# Nanobody contacts on a DUF3037 protein

The target was a DUF3037 domain-containing protein from Actinomycetes, possibly represented here by a single domain. Its binding site combined a helical face, neighbouring strands and a loop. All structures and binding outcomes below were predicted by computation, and none was measured.

Target sequence: MTRDVYEYAVIRVVPKVERGELINAGVLLYCQPRDYLCARVGLDPVRLRALDPHADVDAVCRALEAYELACGERSGPLAGEPLGGRFRWLTAPRSTIVQTGPVHAGLTTDPDTELARLFDKLVRV

Starting nanobody (VHH): QVQLVESGGGLVQPGGSLRLSCAASGFTFSLFIMNWYRQVPGQGLEWVTSIGRYGTTLYADSVKGRFTVSRDNPKSTVSLQMNSLKPEDTGVYYCMALRSSTDKVKHWGQGTQVTVSS

Co-folded model of the target and the binder:
Amino acid sequence: MTRDVYEYAVIRVVPKVERGELINAGVLLYCQPRDYLCARVGLDPVRLRALDPHADVDAVCRALEAYELACGERSGPLAGEPLGGRFRWLTAPRSTIVQTGPVHAGLTTDPDTELARLFDKLVRV
Amino acid sequence: QVQLVESGGGLVQPGGSLRLSCAASGFTFSLFIMNWYRQVPGQGLEWVTSIGRYGTTLYADSVKGRFTVSRDNPKSTVSLQMNSLKPEDTGVYYCMALRSSTDKVKHWGQGTQVTVSS
Repeated sequence: MTRDVYEYAVIRVVPKVERGELINAGVLLYCQPRDYLCARVGLDPVRLRALDPHADVDAVCRALEAYELACGERSGPLAGEPLGGRFRWLTAPRSTIVQTGPVHAGLTTDPDTELARLFDKLVRV
Repeated sequence: QVQLVESGGGLVQPGGSLRLSCAASGFTFSLFIMNWYRQVPGQGLEWVTSIGRYGTTLYADSVKGRFTVSRDNPKSTVSLQMNSLKPEDTGVYYCMALRSSTDKVKHWGQGTQVTVSS
């Protein structure tokens, strides 16, 4: 049973960037040895509205969905962009309402299970 | 039982337009991500576009600016407007539905032929 290095970032919602208050709303995970890139997203609209009563929940949901759509296997052996490059692009520092936090590393024997574990630990209340 | 049925394919001259439709049944359409793929002669299956549950769209570079995907949740349909068609767009177009990007279960239609030829 080989443990493989993976990298992850939390996908966070920062409704008022200048205030720096945030909630976690997803996890993005990359495991190069397994050719794995996936995201799991989930927004609690009650928590979002508690931070910003005027938040556009639909716009936030669409922005989180963009991370989900950008991940996962979309192409066969003739695909263009490598997953590592896509992960680096998705995790680049940004000052947008939906953004990632810092990249962290870990070891896993199964990235699907690890993504679920991290989502439960870091995103679910 | 899940069913996806594509329509709207045909023969068109280069520079022309077609509108594909995919009618869905047997699942809660509004909860699914919808996708278009194509099988180009001599190549494998190629991803064309995706549209998410909230209307977020993503396009392959080769079709961006020429193709527009849309969905009509009350009618359980996804459509693909294809403009400025080129001979390299020729292929069988499939719609595909999945619940989420982490879901391994993918539902495929039977495909519709698009031929771009003078």

Numbering runs sequentially along each chain, without an antibody scheme. Each mutant was built on, and compared with, the best design so far, called the baseline.

## CDR3 beside the strands

The first mutant put threonine in place of Ser100 and tyrosine in place of Thr102 in the nanobody's CDR3. The serine had only grazed target Glu68, and the threonine had brushed target Cys38, Ala39, Arg40 and Leu115. Predicted affinity was essentially unchanged, so the baseline stayed. Tyr102 packed against target Cys38 and Arg40, and nanobody Glu46 reached target Leu78, without evident benefit.

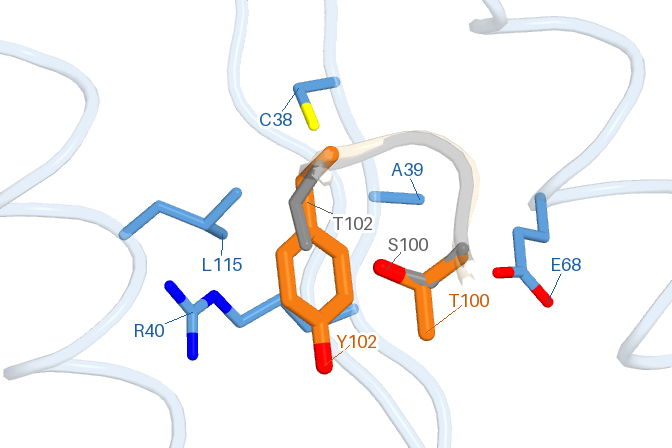
Tyrosine in place of Thr102 and threonine in place of Ser100 near target Cys38, Arg40 and Glu68, with old side chains gray, new ones orange and target residues blue. Only one of the repeated predictions is pictured each time, with dashes for its possible hydrogen bonds; the text counts only contacts that most of the models share.

## CDR2 along the helix

In CDR2, tyrosine went in place of Arg53 and lysine in place of Tyr54. The arginine had formed salt bridges with target Glu65 and Glu68, while the tyrosine lay against target Cys61, Arg62 and Glu65. Predicted affinity decreased sharply, and no reliable pose emerged. Losing charge pairing and aromatic packing together may have been too costly.

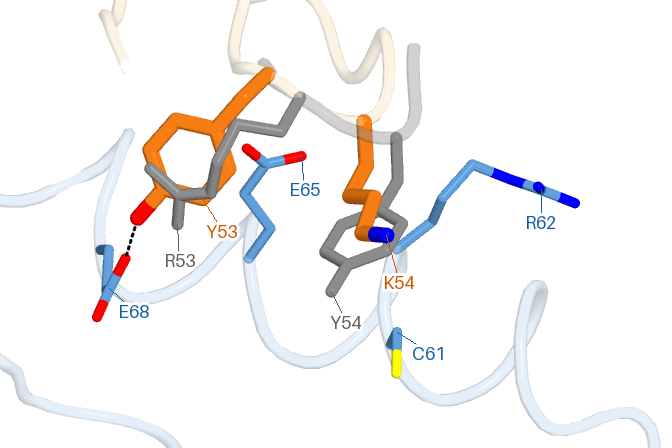
Tyrosine in place of Arg53 and lysine in place of Tyr54, with target Cys61, Arg62, Glu65 and Glu68.

Next came leucine in place of Gly52, which had skimmed target Glu65 and Leu69, and phenylalanine in place of Tyr54, on the same helix. This mutant was expected to be a much weaker binder and could not be placed confidently. Phenylalanine is a conservative replacement, so crowding by the leucine seemed the likelier cause.

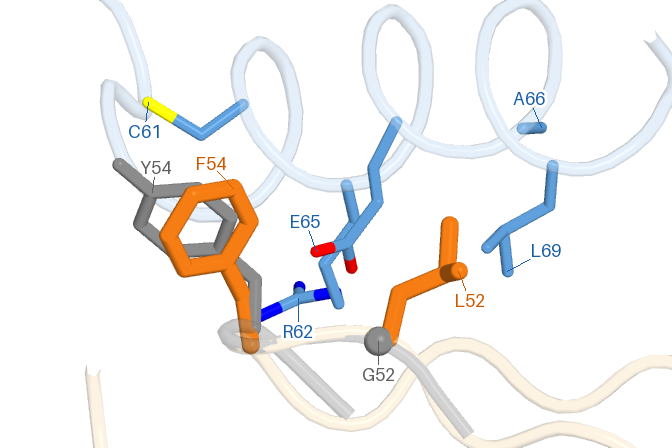
Leucine in place of Gly52 and phenylalanine in place of Tyr54, laid onto the earlier pose by target Arg62, Glu65 and Leu69.

Another mutant carried tryptophan in place of the salt-bridging Arg53 and valine in place of Thr56. The threonine had hydrogen-bonded to target Glu65 and the Arg62 backbone while packing on Glu65, Ala66 and Leu69. Predicted affinity decreased. Both replacements packed on the helix, and nanobody Lys106 paired with target Glu73, but the salt bridges from position 53 and hydrogen bonds from position 56 were gone. Nonpolar contact apparently did not replace them.

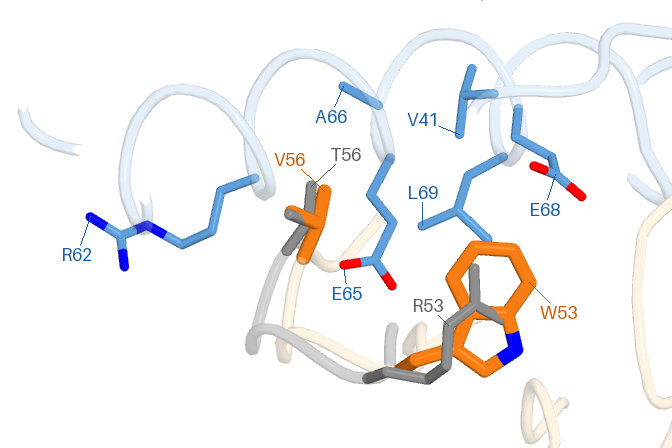
Tryptophan in place of Arg53 and valine in place of Thr56, with target Arg62, Glu65, Glu68 and Leu69.

Leucine was then tried in place of Gly55, which had little contact with target Glu65, along with methionine in place of Leu58, which rested on target Leu69. Predicted affinity increased, making this the new baseline. Leu55 remained peripheral, whereas Met58 spread across target Ala66, Leu69 and Ala70. A flexible hydrophobic chain plausibly suited that patch, although the mutations were not tested separately.

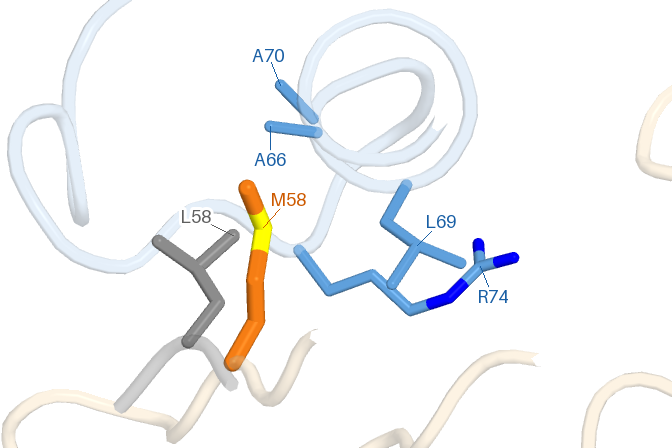
Methionine in place of Leu58, beside target Ala66, Leu69, Ala70 and Arg74.

## The helical face and its strand border

Threonine in place of Ser50, a CDR2 residue without steady target contact, was paired with isoleucine in place of Thr102, lightly touching the strands. A weaker binder was expected. Thr50 reached target Leu69 and Ile102 packed on target Cys38 and Arg40, but nanobody Met58 lost target Ala66. The added bulk may have disturbed existing packing.

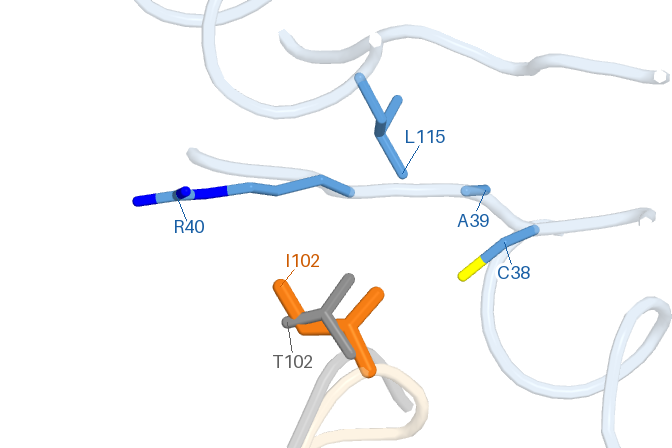
Isoleucine in place of Thr102, near target Cys38, Ala39, Arg40 and Leu115.

The following mutant had aspartate in place of Gly52, close to target Glu65 and Leu69, and histidine in place of Tyr54, which contacted target Cys61, Arg62 and Glu65. Predicted affinity fell steeply, with no dependable pose. Crowding at position 52 was again plausible, perhaps compounded by repulsion from the glutamate.

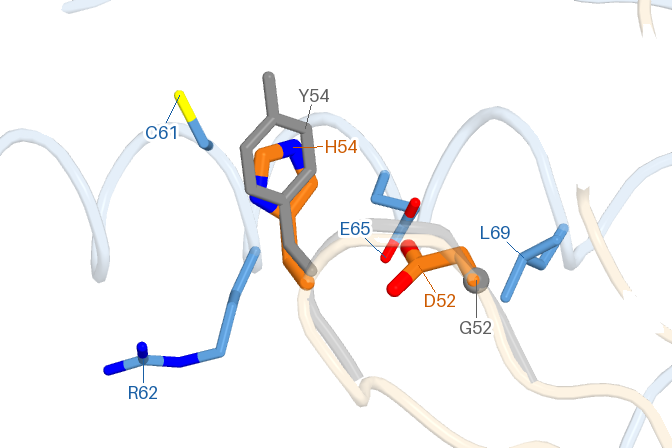
Aspartate in place of Gly52 and histidine in place of Tyr54, laid onto the earlier pose near target Cys61, Glu65 and Leu69.

Aspartate in place of Thr56, the hydrogen-bond partner of target Arg62 and Glu65, came with leucine in place of Met58, which covered target Ala66, Leu69 and Ala70. The result was expected to bind far more weakly, and its placement was uncertain. Since the starting design had tolerated Leu58, suspicion fell on the aspartate, which could not donate a side-chain hydrogen bond and would repel target Glu65.

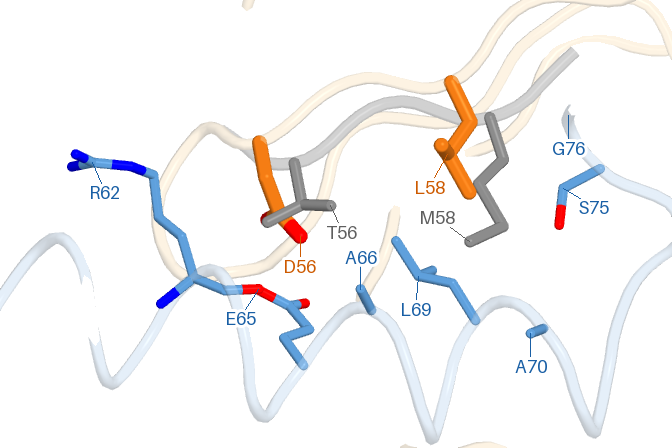
Aspartate in place of Thr56 and leucine in place of Met58, with target Arg62, Glu65, Ala66, Leu69 and Ala70.

Lysine went in place of Gly52, which grazed the helix, and glutamate in place of Arg53, which paired with target Glu65 and Glu68. A large decrease in predicted affinity followed, again without a credible pose. A long side chain at position 52 may not have fitted, and the charge reversal may have contributed.

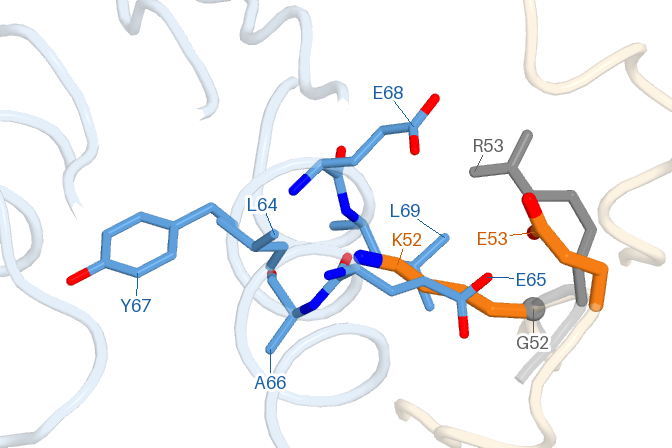
Lysine in place of Gly52 and glutamate in place of Arg53, laid onto the earlier pose beside target Glu65, Glu68 and Leu69.

## Between Glu68 and the strands

In CDR3, phenylalanine was put in place of Ser101 and threonine in place of Asp103. The serine had hydrogen-bonded to the target Ala39 backbone and, through its own backbone, to Glu68; the aspartate had no steady contact. This mutant was expected to be a stronger binder and became the baseline.

Phe101 packed on target Arg40 and Glu68, and Thr103 on target Tyr36 and Cys38. The pose shifted, letting framework Tyr37 and Leu45 hydrogen-bond to the backbone of target Glu73 and Gly76, respectively. Nanobody Ile33 gained packing on target Glu68, while Arg53 lost its salt bridge to target Glu65 and Tyr54 left target Arg62. The gain probably reflected this broader rearrangement.

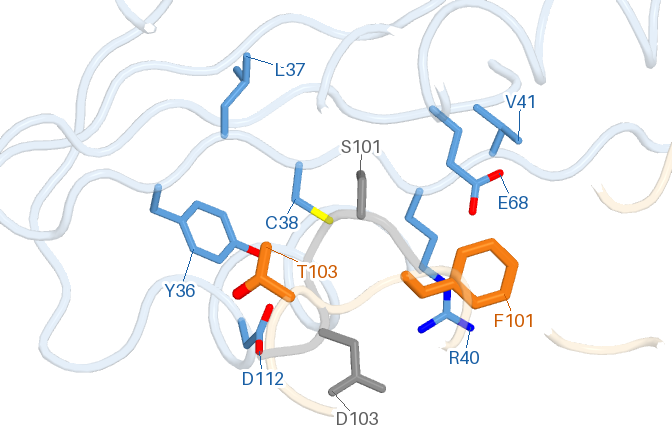
Phenylalanine in place of Ser101 and threonine in place of Asp103, with the old binder laid onto the new pose near target Tyr36, Cys38, Arg40 and Glu68.

## Around Glu65, Glu68 and Asp112

One mutant combined valine in place of Thr56, still bonded to target Arg62 and Glu65, with serine in place of Thr102, which now hydrogen-bonded to target Asp112. Predicted affinity went down. Val56 retained a backbone hydrogen bond to target Glu65 but had no hydroxyl to offer, and Ser102 merely brushed target Cys38. The lost polar contacts likely outweighed new packing between nanobody Tyr37 and target Glu73.

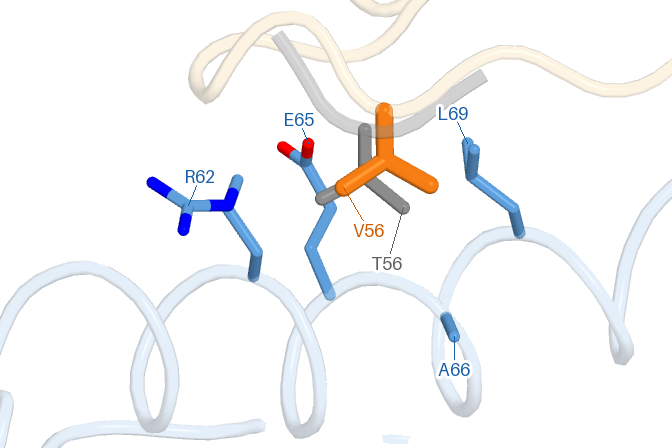
Valine in place of Thr56, with target Arg62, Glu65, Ala66 and Leu69.

Valine in place of the hydrogen-bonding Thr56 was also combined with alanine in place of Tyr54, which lay on target Cys61 and Glu65. This pair was expected to make a weaker binder. Both positions kept backbone hydrogen bonds to target Glu65, but the hydroxyl bonds, the Cys61 contact and the framework's hydrogen bonds to the target loop disappeared. Extra packing by nanobody Phe101 on target Leu69 and Gly72 apparently could not compensate.

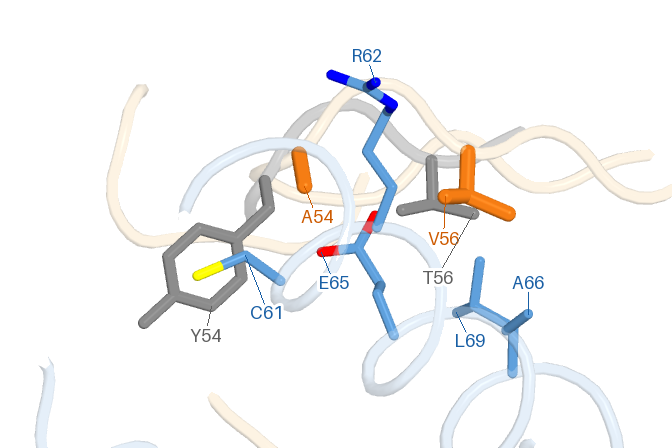
Alanine in place of Tyr54 and valine in place of Thr56, near target Cys61, Arg62, Glu65 and Leu69.

Aspartate in place of Arg53 was tried with arginine in place of Ser100. Both old residues engaged target Glu68, the arginine through a salt bridge and the serine through a hydrogen bond. Predicted affinity increased, and both mutations entered the baseline. Asp53 preserved the backbone hydrogen bond to target Glu65, while Arg100 took over the Glu68 salt bridge; nanobody Ile33 lost its packing there. CDR3 may have supplied that charge from a better angle, though neither mutation was isolated.

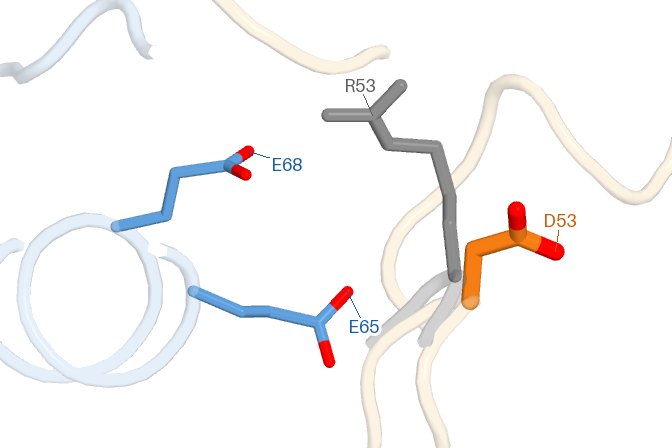
Aspartate in place of Arg53, beside target Glu65 and Glu68.

Serine then went in place of Phe101, which packed on target Arg40 and Glu68, and aspartate in place of Thr102, the partner of target Asp112. A decrease in predicted affinity resulted. Ser101 kept only the Arg40 contact, Asp102 sat close to the like-charged Asp112, and nanobody Thr103 lost target Tyr36. Although nanobody Ile33 regained target Glu68, repulsion and reduced CDR3 packing were plausible causes.

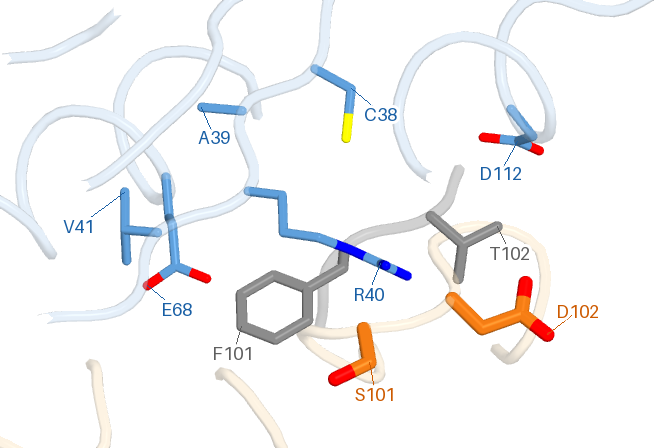
Serine in place of Phe101 and aspartate in place of Thr102, with target Arg40, Glu68 and Asp112.

Proline in place of Gly52, just touching target Glu65 and Leu69, accompanied histidine in place of Tyr54, packed on target Cys61 and Glu65. Predicted affinity dropped greatly, leaving no trustworthy pose. Every replacement of Gly52 had fared similarly, suggesting a need for glycine's small size or backbone freedom, though each came with another mutation.

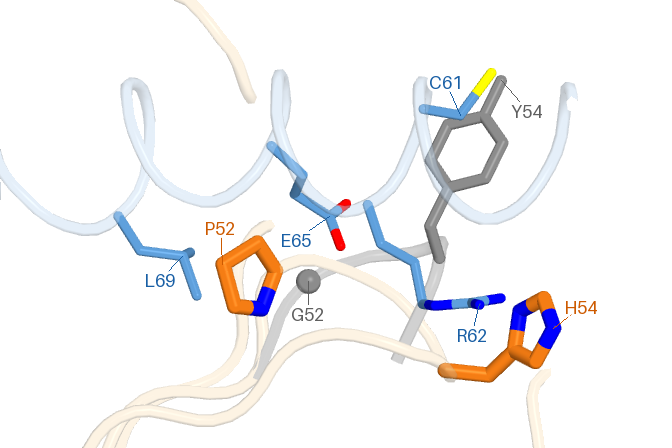
Proline in place of Gly52 and histidine in place of Tyr54, laid onto the earlier pose near target Cys61, Glu65 and Leu69.

## The whole interface

The best design carried Asp53, Leu55, Met58, Arg100, Phe101 and Thr103. It had a confidently modelled interface and was expected to be a much stronger binder than the start.

Final nanobody: QVQLVESGGGLVQPGGSLRLSCAASGFTFSLFIMNWYRQVPGQGLEWVTSIGDYLTTMYADSVKGRFTVSRDNPKSTVSLQMNSLKPEDTGVYYCMALRRFTTKVKHWGQGTQVTVSS

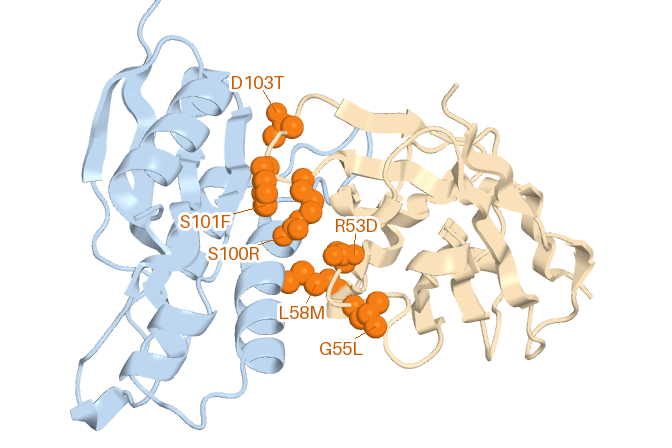
The final complex, with the target pale blue, the nanobody pale orange and side chains differing from the start as orange spheres.

On the helix, the predictions favored a CDR2 that hydrogen-bonded to target Glu65, with Gly52 retained, Tyr54 against target Cys61, a hydroxyl on Thr56 and hydrophobic Met58 over target Ala66, Leu69 and Ala70. Framework Tyr37, Leu45 and Trp47 held the adjoining target loop.

In CDR3, they favored aromatic Phe101 against target Arg40 and Glu68, and small, neutral Thr103 on target Tyr36 and Cys38. The target's acidic residues were met by positive or hydrogen-bonding partners: Arg100 for Glu68, Thr102 for Asp112, Lys104 for Asp110 and Asp112, and Lys106 for Glu73. Within the limits of paired mutations, the predictions argued against replacing nanobody Gly52, removing the Thr56 hydroxyl, or placing an acidic side chain at position 56 or 102.